Target, a response regulator transcription factor from an Ignavibacteria bacterium (possibly a single domain of it): MKKVLIADDNKYMLDALQEIIQIGGYRAEVADVDRPFKLSNELPDLILMDIKMSGKDGRVICRELKSKLKTKNIPIILLSASHQLHDSALEAGADDFMAKPFSMNELLEKINNLLIKK

Starting binder, a nanobody (VHH): QVQLQESGGGLVQAGGSLTLSCAVSGLSANIFMLGWFRQAPGKEREFVAAILLIGTKTYYTDSVKGRFTISRDNAKNTVFLQMNSLKPEDTAVYYCAALTLASISNIGNSKAIDYWGQGTQVTVSS

Backbone model:
Amino acid sequence: MKKVLIADDNKYMLDALQEIIQIGGYRAEVADVDRPFKLSNELPDLILMDIKMSGKDGRVICRELKSKLKTKNIPIILLSASHQLHDSALEAGADDFMAKPFSMNELLEKINNLLIKK
Amino acid sequence: QVQLQESGGGLVQAGGSLTLSCAVSGLSANIFMLGWFRQAPGKEREFVAAILLIGTKTYYTDSVKGRFTISRDNAKNTVFLQMNSLKPEDTAVYYCAALTLASISNIGNSKAIDYWGQGTQVTVSS
């Protein structure tokens, strides 16, 4: 079962995203966003990450993950309330970008496309 | 289009109970939460309770926990707010709202919510 890591500091968003991921047939894991971001030794198969998180920028974290041999191949989808952040998200190395609002099927389609490719 | 119609408001004595209903139609695939907000005279609209449409989770502001219960009837597309042990400070216009994932990200800011009912008055006398 593929594992999807969710990084978001909003409890309502986390609950909604966990339900969407589980309906899609994936295992959901929630990142600890109250500390400096780090991955466990069991790497996820895909990362969903909000750009704006409690004093952190998901684009910075994305660039860091893509710079490391161990994590550079993990697909990353960046989420934002603004379409205007699309180009900067891709420039940061994100594999895809999703502007809010979106439907469950729109998110699951992007996740599936990234998990069956590469 | 999402349409929301509240009912069940009225005048009730302190300690009493009321059930509010919200008839919901036209839900789009990007609506993930339904909720209740209230606005007391001279105050901003504030969050009261919400229910996640996928799954079973419910949420309450601290001042109503243990007294109010949000629920839904999927067959009738209706959301309910059971209000028990009512206090004069619960006096407000109560609004039903529909929330996208963008609205959920900022639920404490009523300006982030685009879909509202017309409201129903609840008055709690001492």

The site combined a helical face of the target, bearing Y12, M13, D15, A16, E19, I20 and I23, with the loop residues N10 and K100 to S103 and the helical residues M104 and E106. The starting binder met it with all three CDRs. Numbering runs sequentially along each chain and follows no antibody scheme, and substitutions are always in the binder. All structures and effects came from computation, and none was measured in an experiment.

Trial 1 made L52→V in CDR2 of the starting design, and the predicted effect was strongly negative. Leucine had rested against target D15 and A16, whereas the valine variant could not be placed reliably on the target. Valine is shorter and branches close to the backbone, so it probably could not fill the space over the small A16 side chain. The starting design remained the running best.

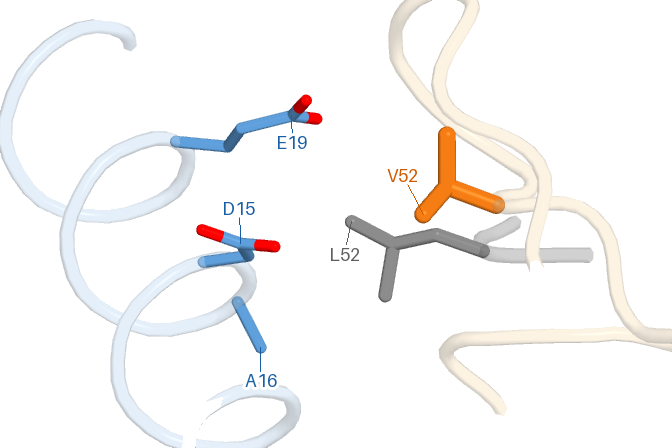
L52→V is shown beside target D15, A16 and E19, with the old side chain in gray, the new one in orange and the target's residues in blue. The close-ups each come from a single predicted structure, whose polar contacts are dashed; the discussion ignores those that don't recur across predictions.

Trial 2 combined L52→H, Y59→F and L101→R, and it underperformed badly in silico. No dependable binding mode emerged. Histidine brought polarity to the contact with target A16, phenylalanine lacked the hydroxyl with which binder Y59 could hydrogen-bond to target D15, and arginine put a charge where CDR3 had met target M13 and F102. Any of these could have been responsible, and none was kept.

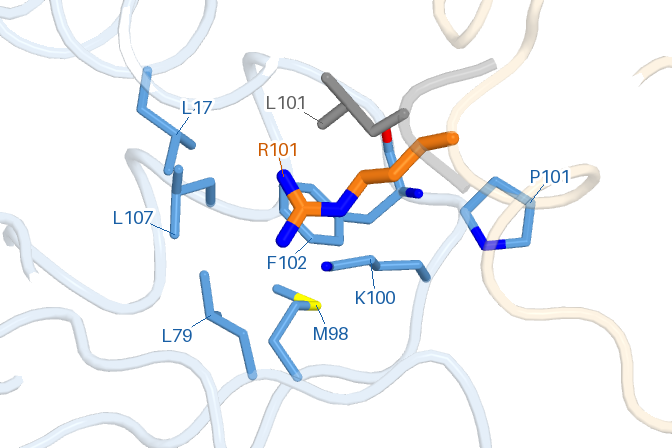
L101→R is shown near target M98, K100, P101 and F102, with the variant laid onto the earlier design's pose.

Trial 3, I104→G in CDR3, was predicted to stabilize the complex and became the running best. Isoleucine had leaned on target Y12, while glycine only grazed target N10. Elsewhere, binder N30 gained contact with target P101 and F102, binder F32 traded target M104 for F102, and binder L101 lost F102. The binder appeared to have settled a little differently, although the contacts do not establish why that was favorable.

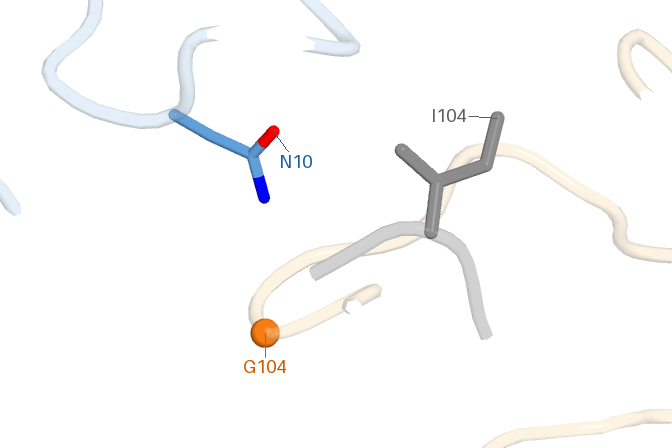
I104→G is shown with target N10, the old binder laid onto the new pose.

Trial 4 introduced N30→G, Y59→I and S103→V, a set predicted to be highly deleterious and not carried forward. The complex could no longer be modelled with confidence. Glycine removed the side chain lying against target P101 and F102, isoleucine could not hydrogen-bond to target D15, and valine added bulk where binder S103 had touched target A81. Their separate costs were unknown.

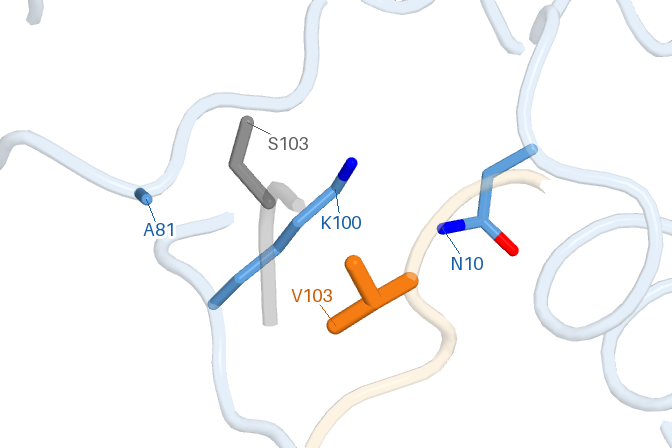
S103→V is shown near target N10, A81 and K100, with the variant laid onto the earlier design's pose.

Trial 5, with L52→N, G55→R and L101→Y, was far inferior by the score and was discarded. It yielded no trustworthy placement. One binder leucine, over target D15 and A16, had become polar, and the other, now against target Y12 and M13, had become a larger aromatic. Arginine might have paired with target E19, which binder G55 had only brushed, but any such benefit could not be seen in this company.

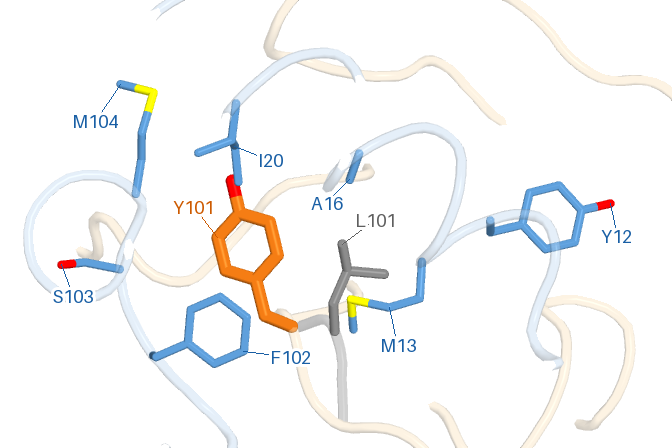
L101→Y is shown among target Y12, M13, A16, I20 and F102.

Trial 6 tested A29→P in CDR1 and was predicted to be neutral. Alanine and proline alike made only glancing contact with target F102, S103 and M104. This edge position apparently accepted a more rigid backbone without profiting from it, and the running best kept its alanine.

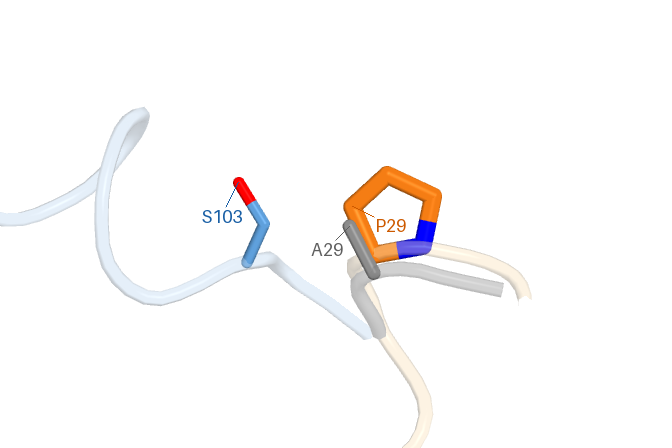
A29→P is shown next to target S103.

In trial 7, F32→V, S103→D and G104→Y were together predicted to destabilize the complex severely. The variant found no convincing fit and was dropped. Binder F32 had covered target I20, F102 and S103, a span that valine probably could not match. Aspartate also placed a charge by target A81, and tyrosine put a large ring where glycine had skimmed target N10, so the loss could not be assigned to one position.

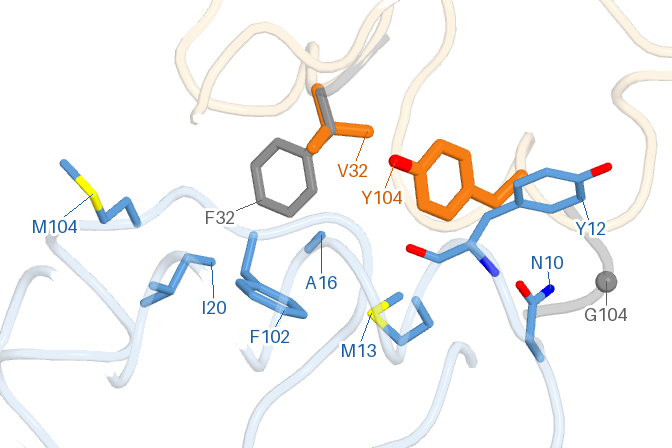
G104→Y and F32→V are shown near target N10, Y12, I20 and F102, with the variant laid onto the earlier design's pose.

Trial 8 brought together L52→F, G55→T and I107→N, with a strongly negative predicted effect. The binding mode became uncertain, and the running best stood. Phenylalanine may have been too bulky over target D15 and A16, threonine may have strained the CDR2 backbone near target E19, and asparagine gave up the nonpolar contact between binder I107 and target Y12.

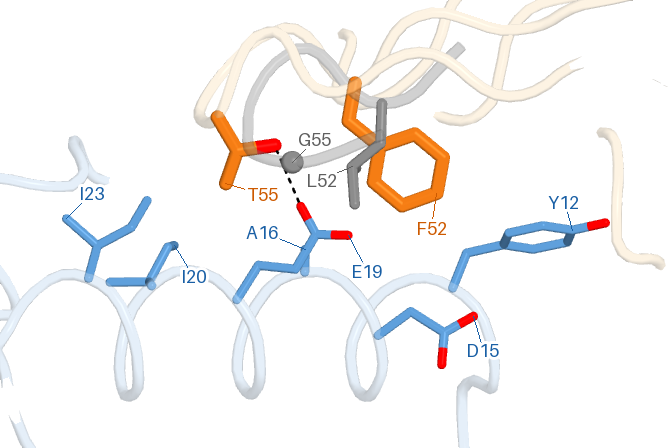
L52→F and G55→T are shown against target D15, A16, E19 and I20.

Trial 9 made L101→A alone and was predicted to be very deleterious. Leucine had nestled against target Y12 and M13, and without it there was no reliable model of the complex. A methyl group presumably left this hydrophobic patch largely uncovered. The result isolated binder L101 as an important side chain, and it was retained.

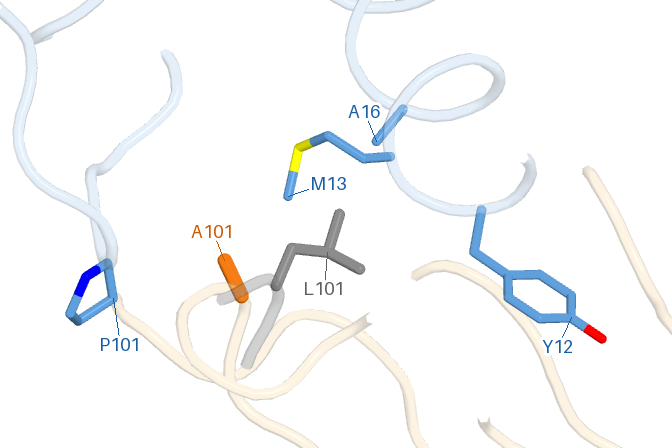
L101→A is shown with target Y12, M13, A16 and P101.

Trial 10, N30→D, underperformed the running best in silico and was not adopted. Aspartate lay against target P101 and F102 just as asparagine had, but binder F32 lost its contact with target I20. A negative charge was probably a poor match for this nonpolar surface, particularly with the target's acidic E106 nearby.

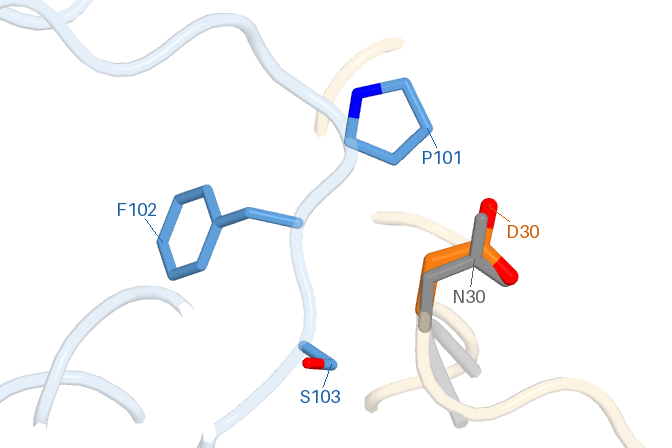
N30→D is shown beside target P101, F102 and S103.

Trial 11 tried N106→H in CDR3, and the score was essentially unchanged. Each side chain sat at the fringe of target Y12, which suggested that the position contributed little to the interface. Asparagine stayed.

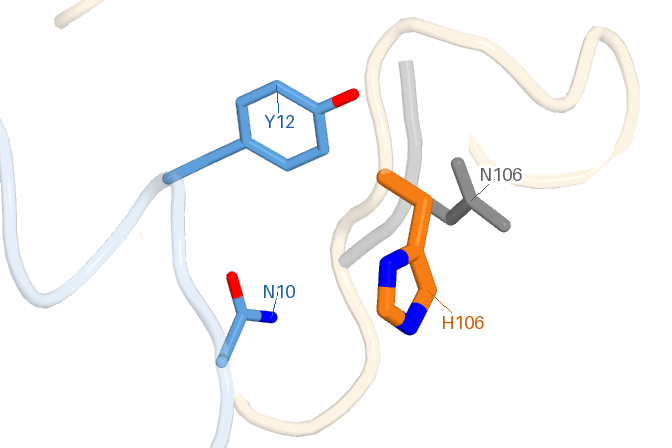
N106→H is shown near target N10 and Y12.

Trial 12, N30→Y, was predicted to be beneficial and became the running best. Tyrosine preserved the contacts with target P101 and F102, extended them to target S103 and E106, and formed a hydrogen bond to E106. A large, mostly nonpolar side chain probably covered this stretch more fully than asparagine could. The trial did not separate the value of that coverage from the value of the hydrogen bond.

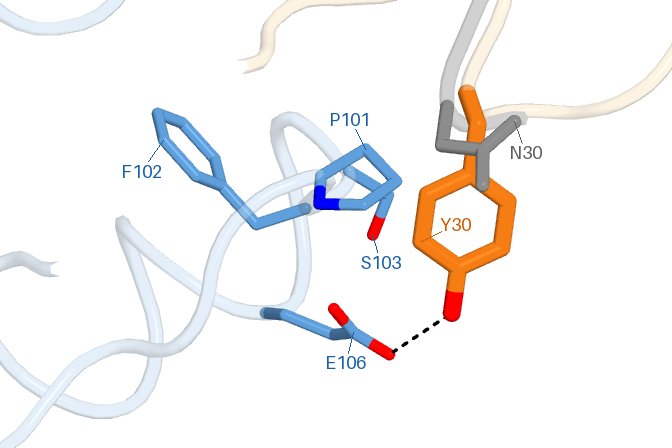
N30→Y is shown along target P101, F102, S103 and E106.

Trial 13 combined G104→I, G108→H and N109→D, and it was superior by the score. All three passed into the running best. The restored isoleucine lay against target Y12 and M13, while binder H108, like the glycine before it, scarcely reached Y12, and binder position 109 had no persistent target contact in either form. Binder Y59 gained packing against target D15 and binder A102 against target K100 and P101, whereas binder F32 lost target F102 and binder I54 lost target M104.

Isoleucine made the most visible new contact of the three, but it could not be given the credit, since removing it had been favorable in trial 3. Its worth may have depended on the surrounding residues, or the other substitutions may have influenced the shape of CDR3.

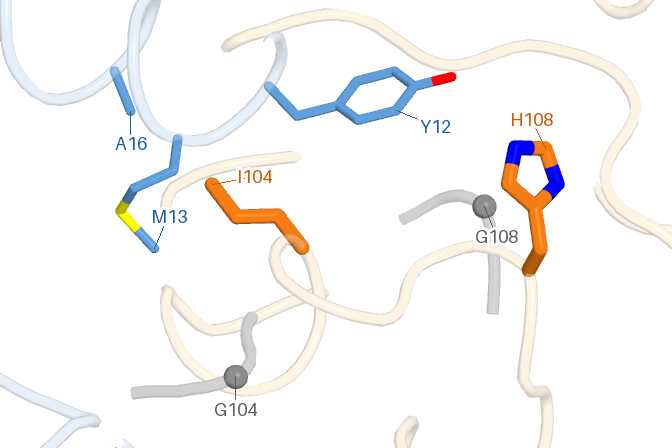
G104→I and G108→H are shown with target Y12, M13 and A16, the old binder laid onto the new pose.

Trial 14 made Y30→K, Y59→L and I107→A, which were predicted to destabilize the complex greatly and were rejected. No credible arrangement of the two proteins remained. Lysine could in principle pair with target E106, but it offered no ring to cover target P101 and F102. Meanwhile, leucine forfeited the hydrogen bond to target D15, and alanine shortened a side chain that had bordered target Y12.

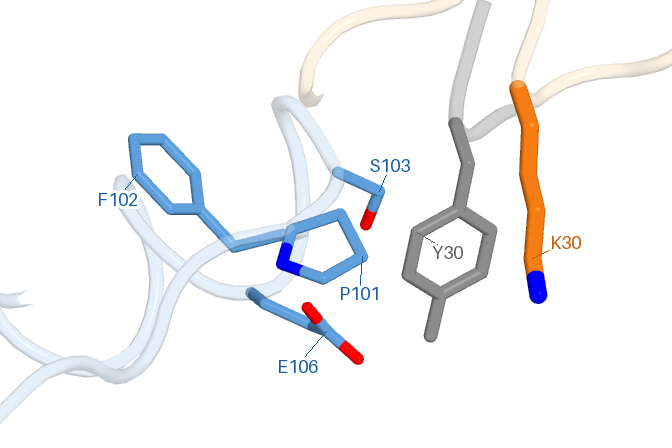
Y30→K is shown facing target P101, F102, S103 and E106.

For trial 15, K57→R in CDR2, the predicted effect was negligible. Lysine had formed a salt bridge with target D15. Arginine kept it and added both a salt bridge to target E19 and a hydrogen bond to the D15 backbone. These extra interactions brought no evident gain, perhaps because exposed charges are already well solvated by water. The running best kept lysine.

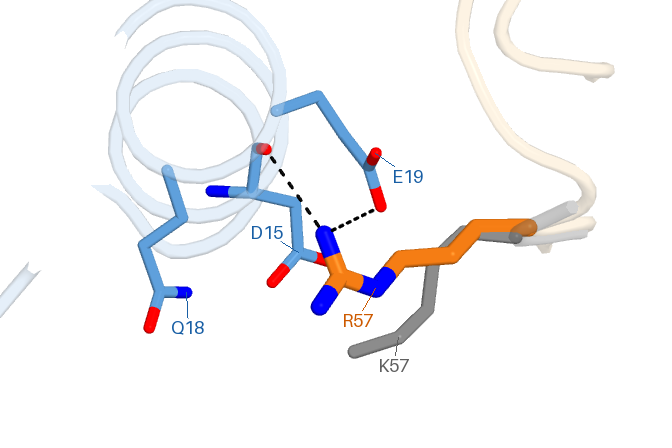
K57→R is shown by target D15, Q18 and E19.

Trial 16, Y30→N, was markedly inferior by the score. Where tyrosine had spanned target P101, F102, S103 and E106, asparagine made only a faint contact with S103. It did not even recover the P101 and F102 contacts it had held before trial 12. The running best thus appeared to lean heavily on the larger side chain, and tyrosine was kept.

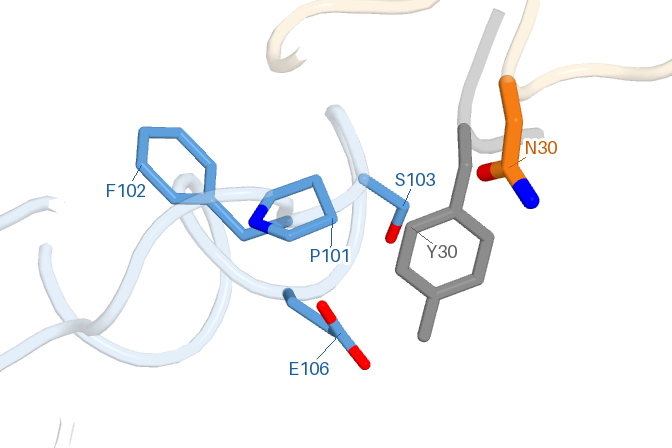
Y30→N is shown alongside target P101, F102, S103 and E106.

Trial 17, Y30→L, performed on a par with the running best in silico and did not replace it. Leucine held on to target F102 and S103 but gave up P101 and E106, including the hydrogen bond. Set beside the asparagine and aspartate results, this suggested that nonpolar bulk was what mattered at binder position 30 and that the bond to E106 was dispensable.

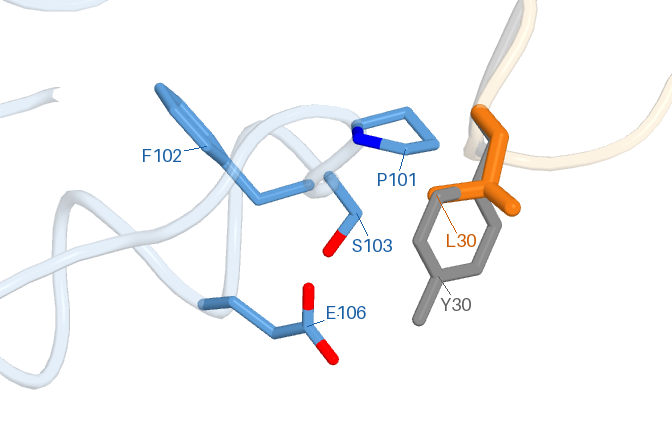
Y30→L is shown against target P101, F102, S103 and E106.

Trial 18 joined Y30→D, L52→M and Y59→E, and the combination was predicted to be severely deleterious. It could not be positioned with any certainty and was set aside. Aspartate brought a negative charge toward target E106, and glutamate brought another toward target D15 while removing a ring from target Y12. Repulsion was a plausible cause, leaving it unclear whether methionine alone could have served over target D15 and A16.

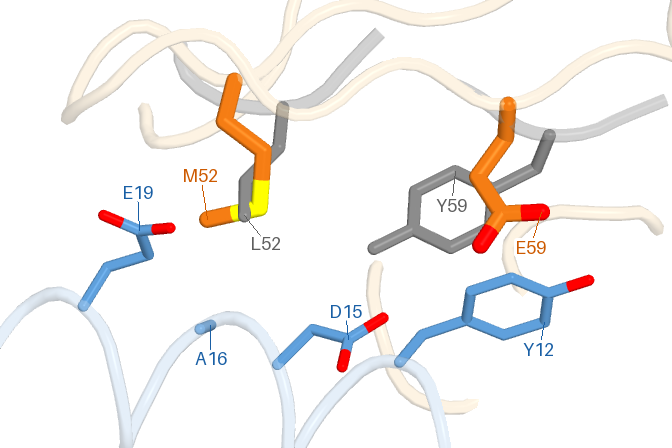
Y59→E and L52→M are shown near target Y12, D15, A16 and E19.

The best design overall was the one from trial 13: QVQLQESGGGLVQAGGSLTLSCAVSGLSAYIFMLGWFRQAPGKEREFVAAILLIGTKTYYTDSVKGRFTISRDNAKNTVFLQMNSLKPEDTAVYYCAALTLASISNIHDSKAIDYWGQGTQVTVSS

It differed from the start by N30→Y, G108→H and N109→D, position 104 having returned to isoleucine. It far outperformed the starting design in silico, and its interface was modelled with confidence.

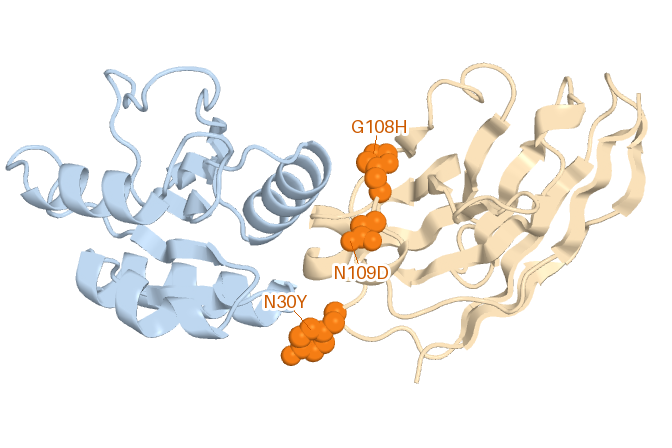
The whole final complex is shown with the target in pale blue, the binder in pale orange and the side chains that differ from the start as orange spheres.

The predictions favored a binder that covers this target's nonpolar patches with well-fitted hydrophobic side chains. The clearest cases were leucine at binder position 52, over target D15 and A16, and leucine at 101, against target M13 and F102, where valine and alanine respectively were very costly on their own. Binder position 30 needed nonpolar bulk against target F102 and S103, which tyrosine or leucine supplied. Binder F32 and I54 covered target I20, and binder M33, Y59, I104 and I107 surrounded target Y12. F32, Y59 and I107 were changed only in unfavorable combinations, so keeping them is prudent although their individual importance was not established. Position 104 accepted glycine or isoleucine in different backgrounds.

Among the polar contacts, lysine and arginine served equally at binder position 57 opposite target D15. The final model also had hydrogen bonds from binder Y59 to target D15 and from binder S105 to target N10 and K100. The peripheral binder positions 29 and 106 tolerated the substitutions tried without gain. The predictions argued against shrinking either leucine, against small polar or acidic residues at binder position 30 and, less directly, against adding negative charge opposite target D15.